A nanobody against a HigA2-like helix-turn-helix domain: what each substitution does at the interface

The target is a HigA2-like helix-turn-helix domain-containing protein from Gammaproteobacteria, and the site in question is a mostly greasy face built from helices. Leu29, Leu35, Val42, Leu43, Ile44, Cys72, Met75, Ala76 and Phe77 supply its nonpolar surface. Polar and charged groups are scattered among them: His32, Ser33, Gln71, an acidic Asp39 and a basic Lys68. Near the end of the chain, around Gly78 and Glu79, exposed backbone offers hydrogen bonds. A binder therefore has to cover oily side chains without leaving polar groups unsatisfied, and it has to manage two opposite charges at different places on the same face.

The structures and the binding outcomes described here are all computed; none of them has been measured in a laboratory.

Target sequence: MNRVEGVSLVFQINFTVKPHKQKDMIHALMNHSGLMLSDLAVLIGFSIEKMRAVFLREDFFNEEEALKLVQCFCMAFGE

The binder is a nanobody, a single antibody domain that makes contact through three loops, CDR1 to CDR3, and here also through its framework. Its residues are numbered sequentially along the chain, not by an antibody scheme.

Starting binder sequence: DVQLQESGGGLVQAGGSLRLSCAASGSISSFAMRGWWRQAPGKEREFVARIMMFIPDLLADSVKGRFTISIDSAENTLALQMNRLKPEDTAVYYCFAFRRKAYWGQGTQVTVSS

Folding the sequences together gives this model.
Amino acid sequence: MNRVEGVSLVFQINFTVKPHKQKDMIHALMNHSGLMLSDLAVLIGFSIEKMRAVFLREDFFNEEEALKLVQCFCMAFGE
Amino acid sequence: DVQLQESGGGLVQAGGSLRLSCAASGSISSFAMRGWWRQAPGKEREFVARIMMFIPDLLADSVKGRFTISIDSAENTLALQMNRLKPEDTAVYYCFAFRRKAYWGQGTQVTVSS
């Protein structure tokens, strides 16, 4: 069914977001929301410490965390 | 542009309940991120609750078990049900929505007396 395929398309969004792209996605979310990094972390549901570490490229999100970031990004900027 | 307008604030005794509503001029269900922040006099803005598609609702630890966030699609509103209110819940409550850019309401005062 096309509706199932539409939902599947959302789940086909790339789960293997590379570490350098994770920072870029956070940056875009901050710039367009006007939220500080700490507020954005709370809104998405990440610890402020982890979010800051990923933003500074000192760490990266695991697969589950990266999926959440991608979902938020796609919902925020998708058509 | 989307406009957000809060309602339902007021004065209530400790232990009481209030229900805040946030009306949107566009479809509230179409936003990626929707939620409530609050700010007490002399304090920084504090996260209260948010609701997103595909991700479980999130509430601040200080309000878990007392507050509930929901979407009323028929009324096109974001709601915050506040039960067992405490004096420390006294603040201006702001509705927030985000899709491509952020939208903030003007705020509604909630005052909880002892």

In the starting model, binder Ala32 and Met33 in CDR1 touch target Met75, Ala76, Leu43 and Cys72. Framework residue Arg45 forms a salt bridge with target Asp39, while Trp37 and Phe47 lie against Leu43 and Val42. CDR2 reaches toward Lys68 and Met75, and CDR3 covers the region from Leu29 to Glu79. Each variant below is compared with the running best at that point.

The first variant is R50G, in CDR2. Arg50 of the binder lies against target Leu43, and its side chain hydrogen-bonds to the backbone of Leu43 and Ile44. Predicted affinity is higher without it, and R50G becomes the running best. Gly50 keeps only a marginal contact with Leu43, while binder Phe47 and Met52 now touch that leucine and Met33 shifts from Cys72 to Leu40. The new nonpolar contacts around Leu43 may offset the lost hydrogen bonds.

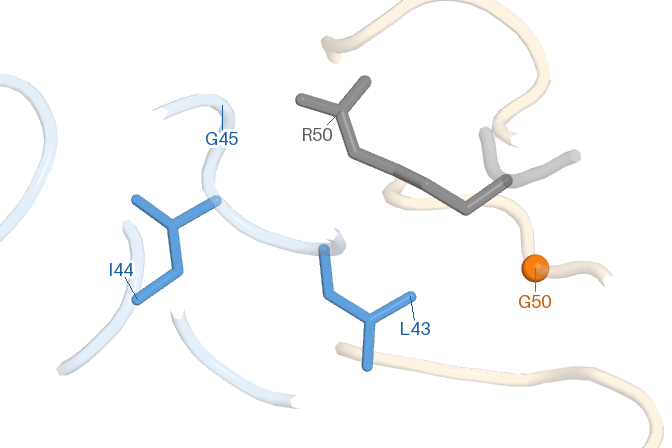
R50G in the binder's CDR2, with the old side chain in gray, the new one in orange and target residues Leu43, Ile44 and Gly45 in blue. Here and below, any dashes link polar atoms that lie close in one sampled model; the description keeps to bonds found in a majority of the models.

The next variant carries two substitutions in CDR3, R99K and R100Y. The side chain of Arg99 hydrogen-bonds to the target backbone at Gly78 and Glu79; Arg100 shares a backbone-to-backbone hydrogen bond with Ala76 and lies against Phe77. The pair is predicted to boost binding, and both substitutions are carried forward. Lys99 now reaches the backbone of Met75 and Gly78. Tyr100 keeps the Ala76 and Phe77 contacts, adds a hydrogen bond from its backbone to His32, and uses its side chain to bond to the backbone of Gly78. An aromatic ring beside Phe77 is a plausible help, but the two changes come together and neither can be credited alone.

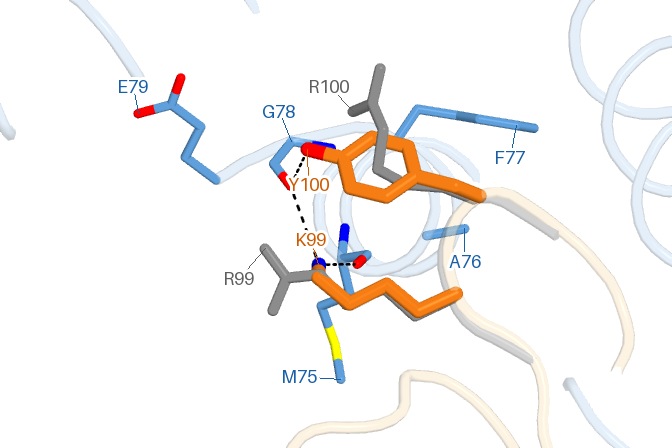
R99K and R100Y in the binder's CDR3, beside target residues Met75, Ala76, Phe77, Gly78 and Glu79.

K99N then shortens the side chain at position 99, where Lys99 hydrogen-bonds to the target backbone at Met75 and Gly78. By the model, this variant is much less likely to bind, and the running best is unchanged. The binder is no longer placed with any confidence, so there are no new contacts to interpret. Asparagine is shorter than either lysine or arginine, and it probably cannot reach the same backbone groups.

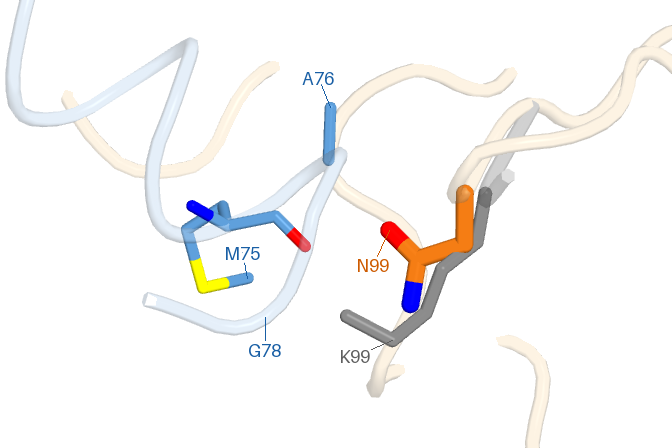
K99N in the binder's CDR3, with target residues Met75, Ala76 and Gly78.

A102L enlarges a small residue at the far end of CDR3, where Ala102 rests against target Ser33. The substitution is predicted to diminish binding severely, and it is not kept. Here too the model gives no trustworthy placement. Leucine is much bulkier than alanine, and the likeliest reading is that this spot beside Ser33 has no room for it.

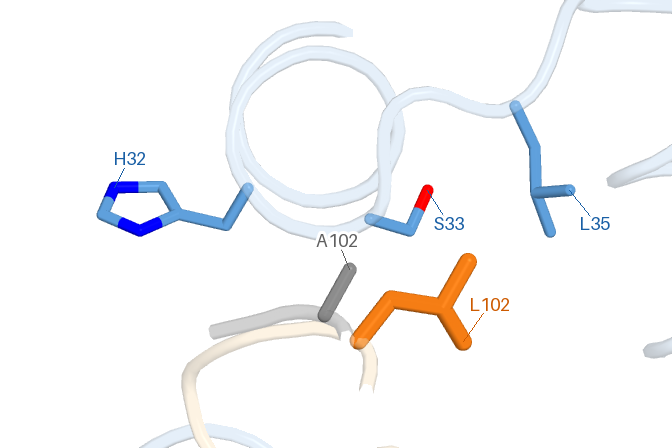
A102L in the binder's CDR3, with target residues His32, Ser33 and Leu35.

F54L and I55W are tried together in CDR2. In the running best, Phe54 touches target Gln71 and Ile55 touches Ile44. Predicted affinity stays about where it was, so neither substitution is adopted. Leu54 has no lasting contact with the target, whereas Trp55 spreads over Lys68, Gln71 and Cys72, and Met33 picks up Leu43. The tryptophan's new contacts may simply make up for those lost at position 54.

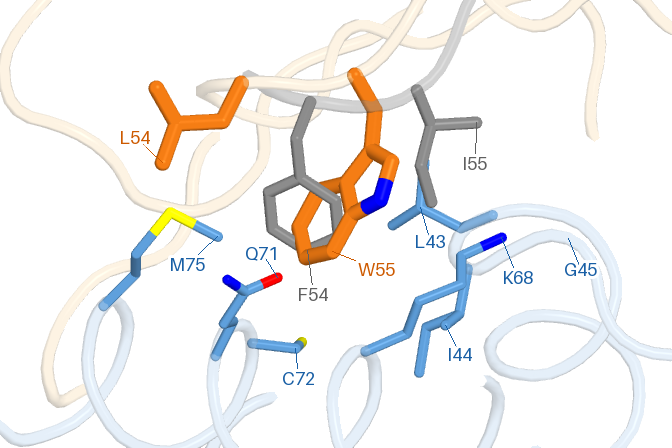
F54L and I55W in the binder's CDR2, among target residues Leu43, Ile44, Gly45, Lys68, Gln71, Cys72 and Met75.

F96P replaces an aromatic residue early in CDR3; Phe96 lies against target Leu35. The model rates this variant far less likely to bind, and the running best stands. No dependable pose remains from which to read contacts. Proline takes away the aromatic ring that covers Leu35, which may account for at least part of the loss.

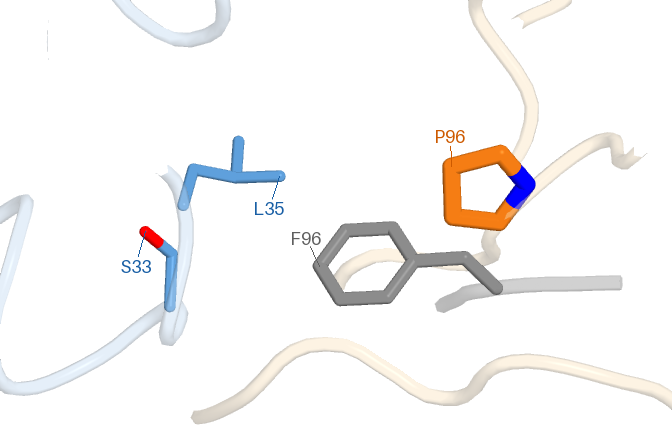
F96P in the binder's CDR3, with target residues Ser33 and Leu35.

I55E puts a negative charge in CDR2 where Ile55 touches target Ile44. Predicted binding is essentially unchanged, and the substitution is set aside. Glu55 turns to Lys68 instead, touching it and forming a salt bridge. The opposite charges suit each other, but the gain is perhaps balanced by the lost nonpolar contact with Ile44.

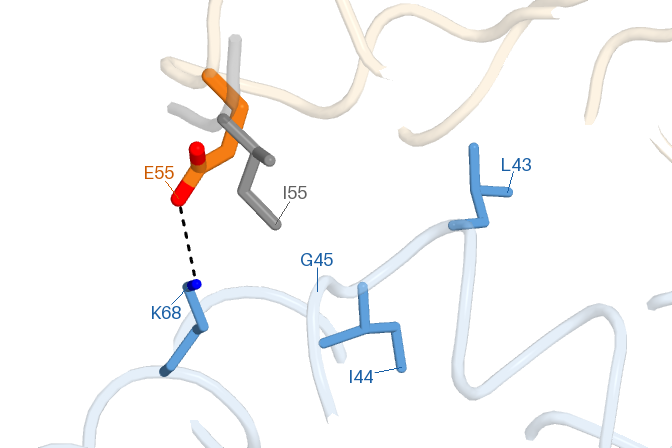
I55E in the binder's CDR2, near target residues Leu43, Ile44, Gly45 and Lys68.

F96Y and Y100L change two CDR3 positions at once. Phe96 rests on target Leu35. Tyr100 touches Phe77 and Gly78, hydrogen-bonds to the backbone of Gly78 through its side chain, and has backbone hydrogen bonds to His32 and Ala76. The model sees no real difference in affinity, and the running best keeps its phenylalanine and tyrosine. Tyr96 still covers Leu35 and adds a side-chain hydrogen bond to the backbone of Ser33. Leu100 retains both backbone hydrogen bonds and the Phe77 contact but gives up the bond to Gly78. One hydrogen bond gained and one lost could explain the even result, though the pair does not show what either substitution does alone.

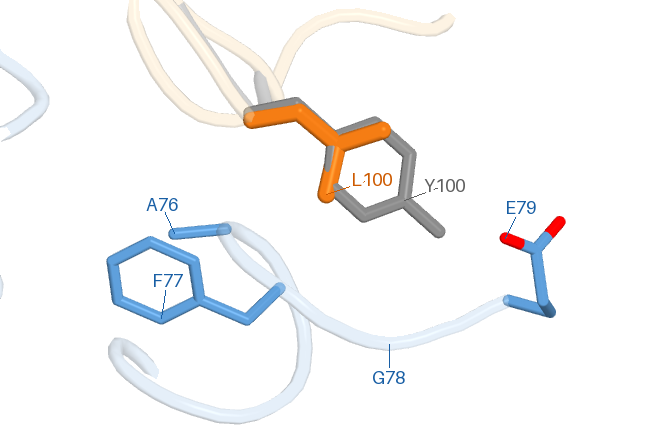
Y100L, one of the two CDR3 substitutions in this variant, with target residues Ala76, Phe77, Gly78 and Glu79.

S30R adds a long, positively charged side chain to CDR1, at a position where Ser30 has no steady contact with the target. Predicted affinity does not move appreciably, and serine stays. Arg30 finds no steady partner either, which fits a position lying outside the interface.

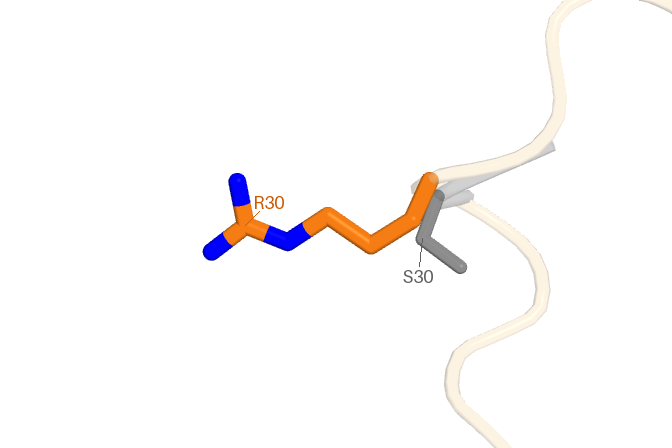
S30R in the binder's CDR1, where no target residue is close enough to be drawn.

F54W and F98L pair a CDR2 substitution with one in CDR3. Phe54 touches target Gln71; Phe98 is more deeply engaged, lying against His32, Ser33, Ala76 and Phe77. Binding is predicted to weaken drastically, and neither substitution is carried forward. The model offers no reliable arrangement of the complex. Losing the ring of Phe98 is a reasonable suspect given how much it touches, but this pair cannot separate its effect from that of Trp54.

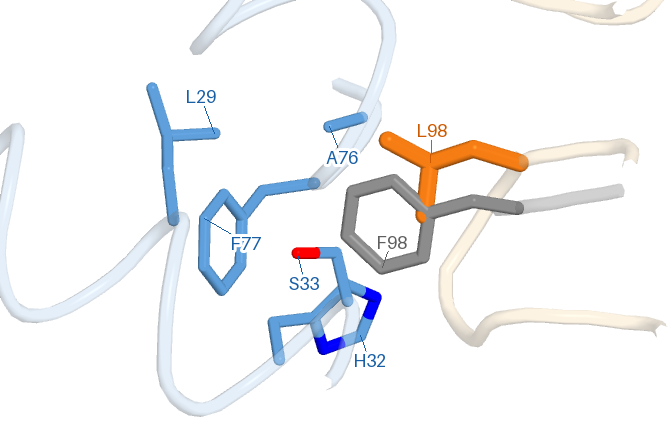
F98L, the CDR3 half of this pair, with target residues Leu29, His32, Ser33, Ala76 and Phe77.

F54L is now tried by itself, in the running best where Phe54 touches target Gln71. The predicted effect on binding is negligible, and phenylalanine is retained. Leu54 makes no steady contact with the target. The Phe54 contact therefore seems to contribute little in this background.

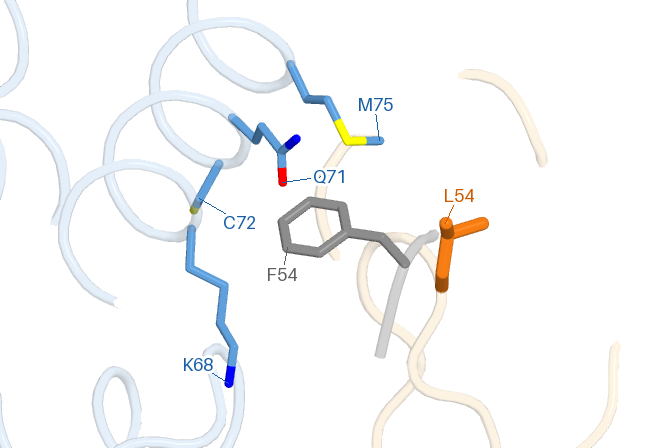
F54L in the binder's CDR2, with target residues Lys68, Gln71, Cys72 and Met75.

F96I keeps position 96 nonpolar but removes the ring that sits on target Leu35. Predicted affinity is far lower, and the running best remains as it was. The complex is not modelled with confidence, so no replacement contacts can be described. Isoleucine is greasy too, which suggests that hydrophobicity alone is not enough here and that an aromatic ring matters.

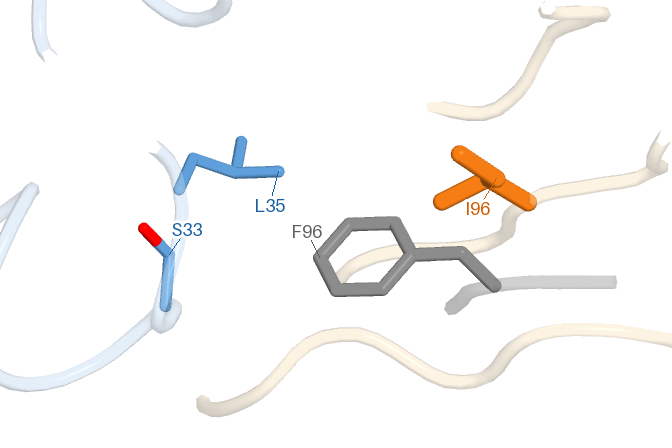
F96I in the binder's CDR3, with target residues Ser33 and Leu35.

M53G and I55G strip two side chains from CDR2 together. Met53 touches target Met75, and Ile55 touches Ile44. This variant is more likely to bind, by the model, and both glycines enter the running best. Gly53 has only a trace of contact with Met75, and Gly55 has no steady contact at all. The contacts do not explain a gain that comes with less surface covered, and the separate contributions of the two glycines are unknown.

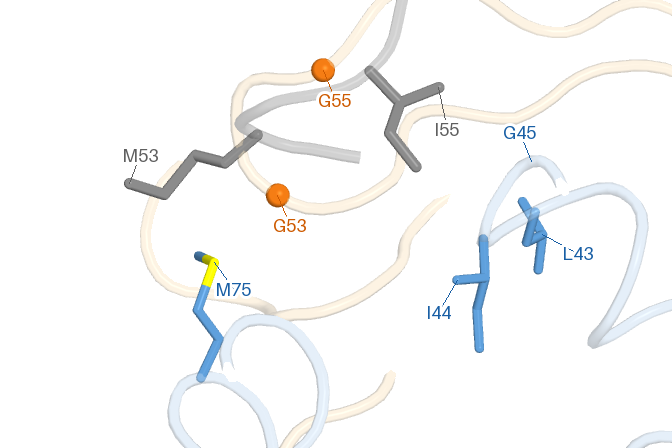
M53G and I55G in the binder's CDR2, with target residues Leu43, Ile44, Gly45 and Met75.

G50R restores the starting design's arginine in CDR2, now beside the two new glycines. Gly50 makes only slight contact with target Leu43. Predicted affinity is higher, and Arg50 joins the running best. Its side chain again hydrogen-bonds to the backbone of Leu43 and Ile44 and covers Leu43, although it sits near the like-charged Lys68. Elsewhere, binder Arg45 regains its salt bridge with Asp39, Phe54 touches Lys68, and Met33 returns to Cys72, while Trp37 loses a hydrogen bond to Asp39. Since removing this same arginine helped in the earlier background, its value seems to depend on the surrounding sequence, and the contacts do not say why.

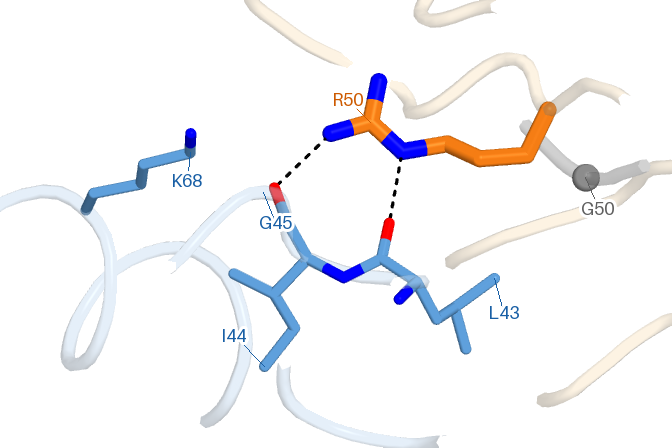
G50R in the binder's CDR2, with target residues Leu43, Ile44, Gly45 and Lys68.

Y100V trims the CDR3 tyrosine that touches target Phe77, hydrogen-bonds through its side chain to the backbone of Gly78, and has backbone hydrogen bonds to His32 and Ala76. The substitution is predicted to diminish binding, and tyrosine stays. Val100 keeps only the backbone hydrogen bond with Ala76. Its smaller side chain probably cannot cover Phe77, which the larger leucine in the earlier pair still touched.

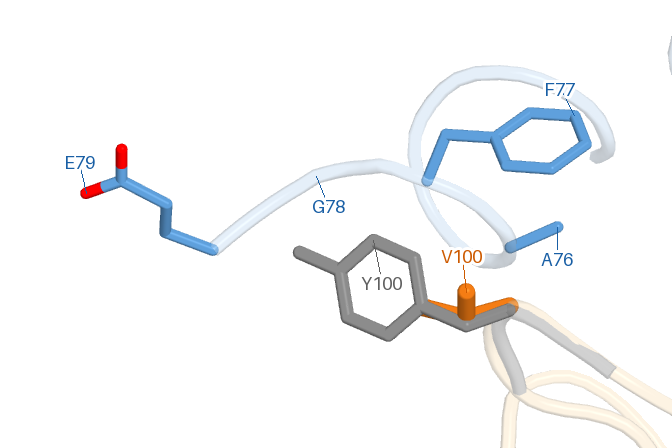
Y100V in the binder's CDR3, with target residues Ala76, Phe77, Gly78 and Glu79.

F98S swaps a large aromatic residue in CDR3 for a small polar one. Phe98 lies against target Leu29, His32, Ser33 and Ala76. By the model, the variant is much less likely to bind, and the running best keeps Phe98. No credible pose survives. A small polar side chain is poorly suited to replace a broad nonpolar contact, which is the probable reason.

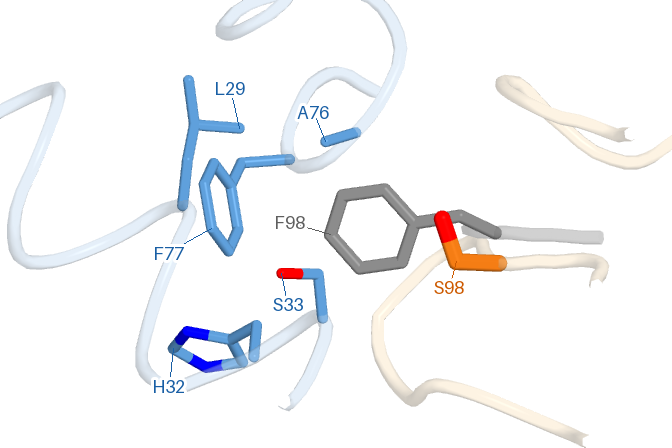
F98S in the binder's CDR3, with target residues Leu29, His32, Ser33, Ala76 and Phe77.

The best design overall is the one that G50R produced. It differs from the start by M53G, I55G, R99K and R100Y, with Arg50 back in place, and its predicted affinity is far higher than that of the starting design.

Best binder sequence: DVQLQESGGGLVQAGGSLRLSCAASGSISSFAMRGWWRQAPGKEREFVARIMGFGPDLLADSVKGRFTISIDSAENTLALQMNRLKPEDTAVYYCFAFKYKAYWGQGTQVTVSS

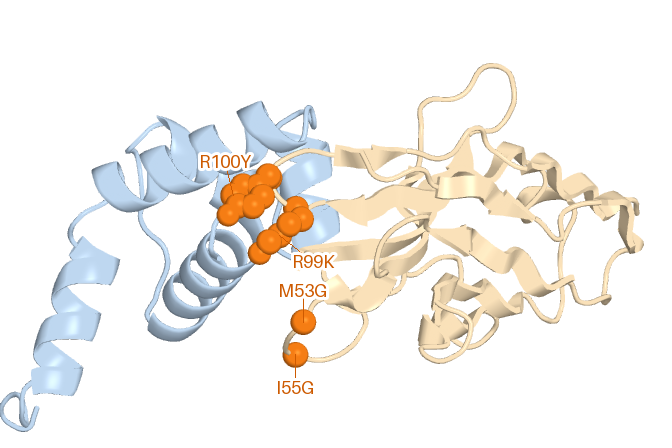
The whole final complex, with the target in pale blue, the binder in pale orange and the side chains that differ from the start as orange spheres.

What this target wants, as far as the predictions go, is a CDR3 that holds its aromatic and long side chains in place. They favor an aromatic residue at binder position 96, near target Leu35 and Leu43: proline and isoleucine both fail badly in the model, while tyrosine is tolerated alongside Y100L. They favor phenylalanine at 98, against Leu29, His32, Ser33 and Ala76; serine is heavily penalized, and leucine does poorly in a pair that leaves its own share uncertain. At 99 they favor a long, basic side chain able to reach the target backbone near Gly78, and asparagine is a poor substitute. At 100 they favor a side chain large enough to cover Phe77: tyrosine serves well, leucine holds up when paired with F96Y, and valine falls short. At 102, beside Ser33, they favor keeping alanine and avoiding bulk.

CDR2 is more forgiving. Position 54 accepts leucine without a clear predicted cost, and position 55 accepts glutamate, or tryptophan alongside F54L. The predictions favor glycine at 53 and 55 together, without showing which matters more. Arginine at 50 is favored once those glycines are present, but not in the original loop, so it is best judged again whenever its neighbors change. Binder Arg45 opposite Asp39 and the nonpolar cover from Trp37 and Phe47 look sensible to preserve, though no variant tests them. CDR1 position 30 offers little to work with, since even a long charged side chain there finds no steady partner.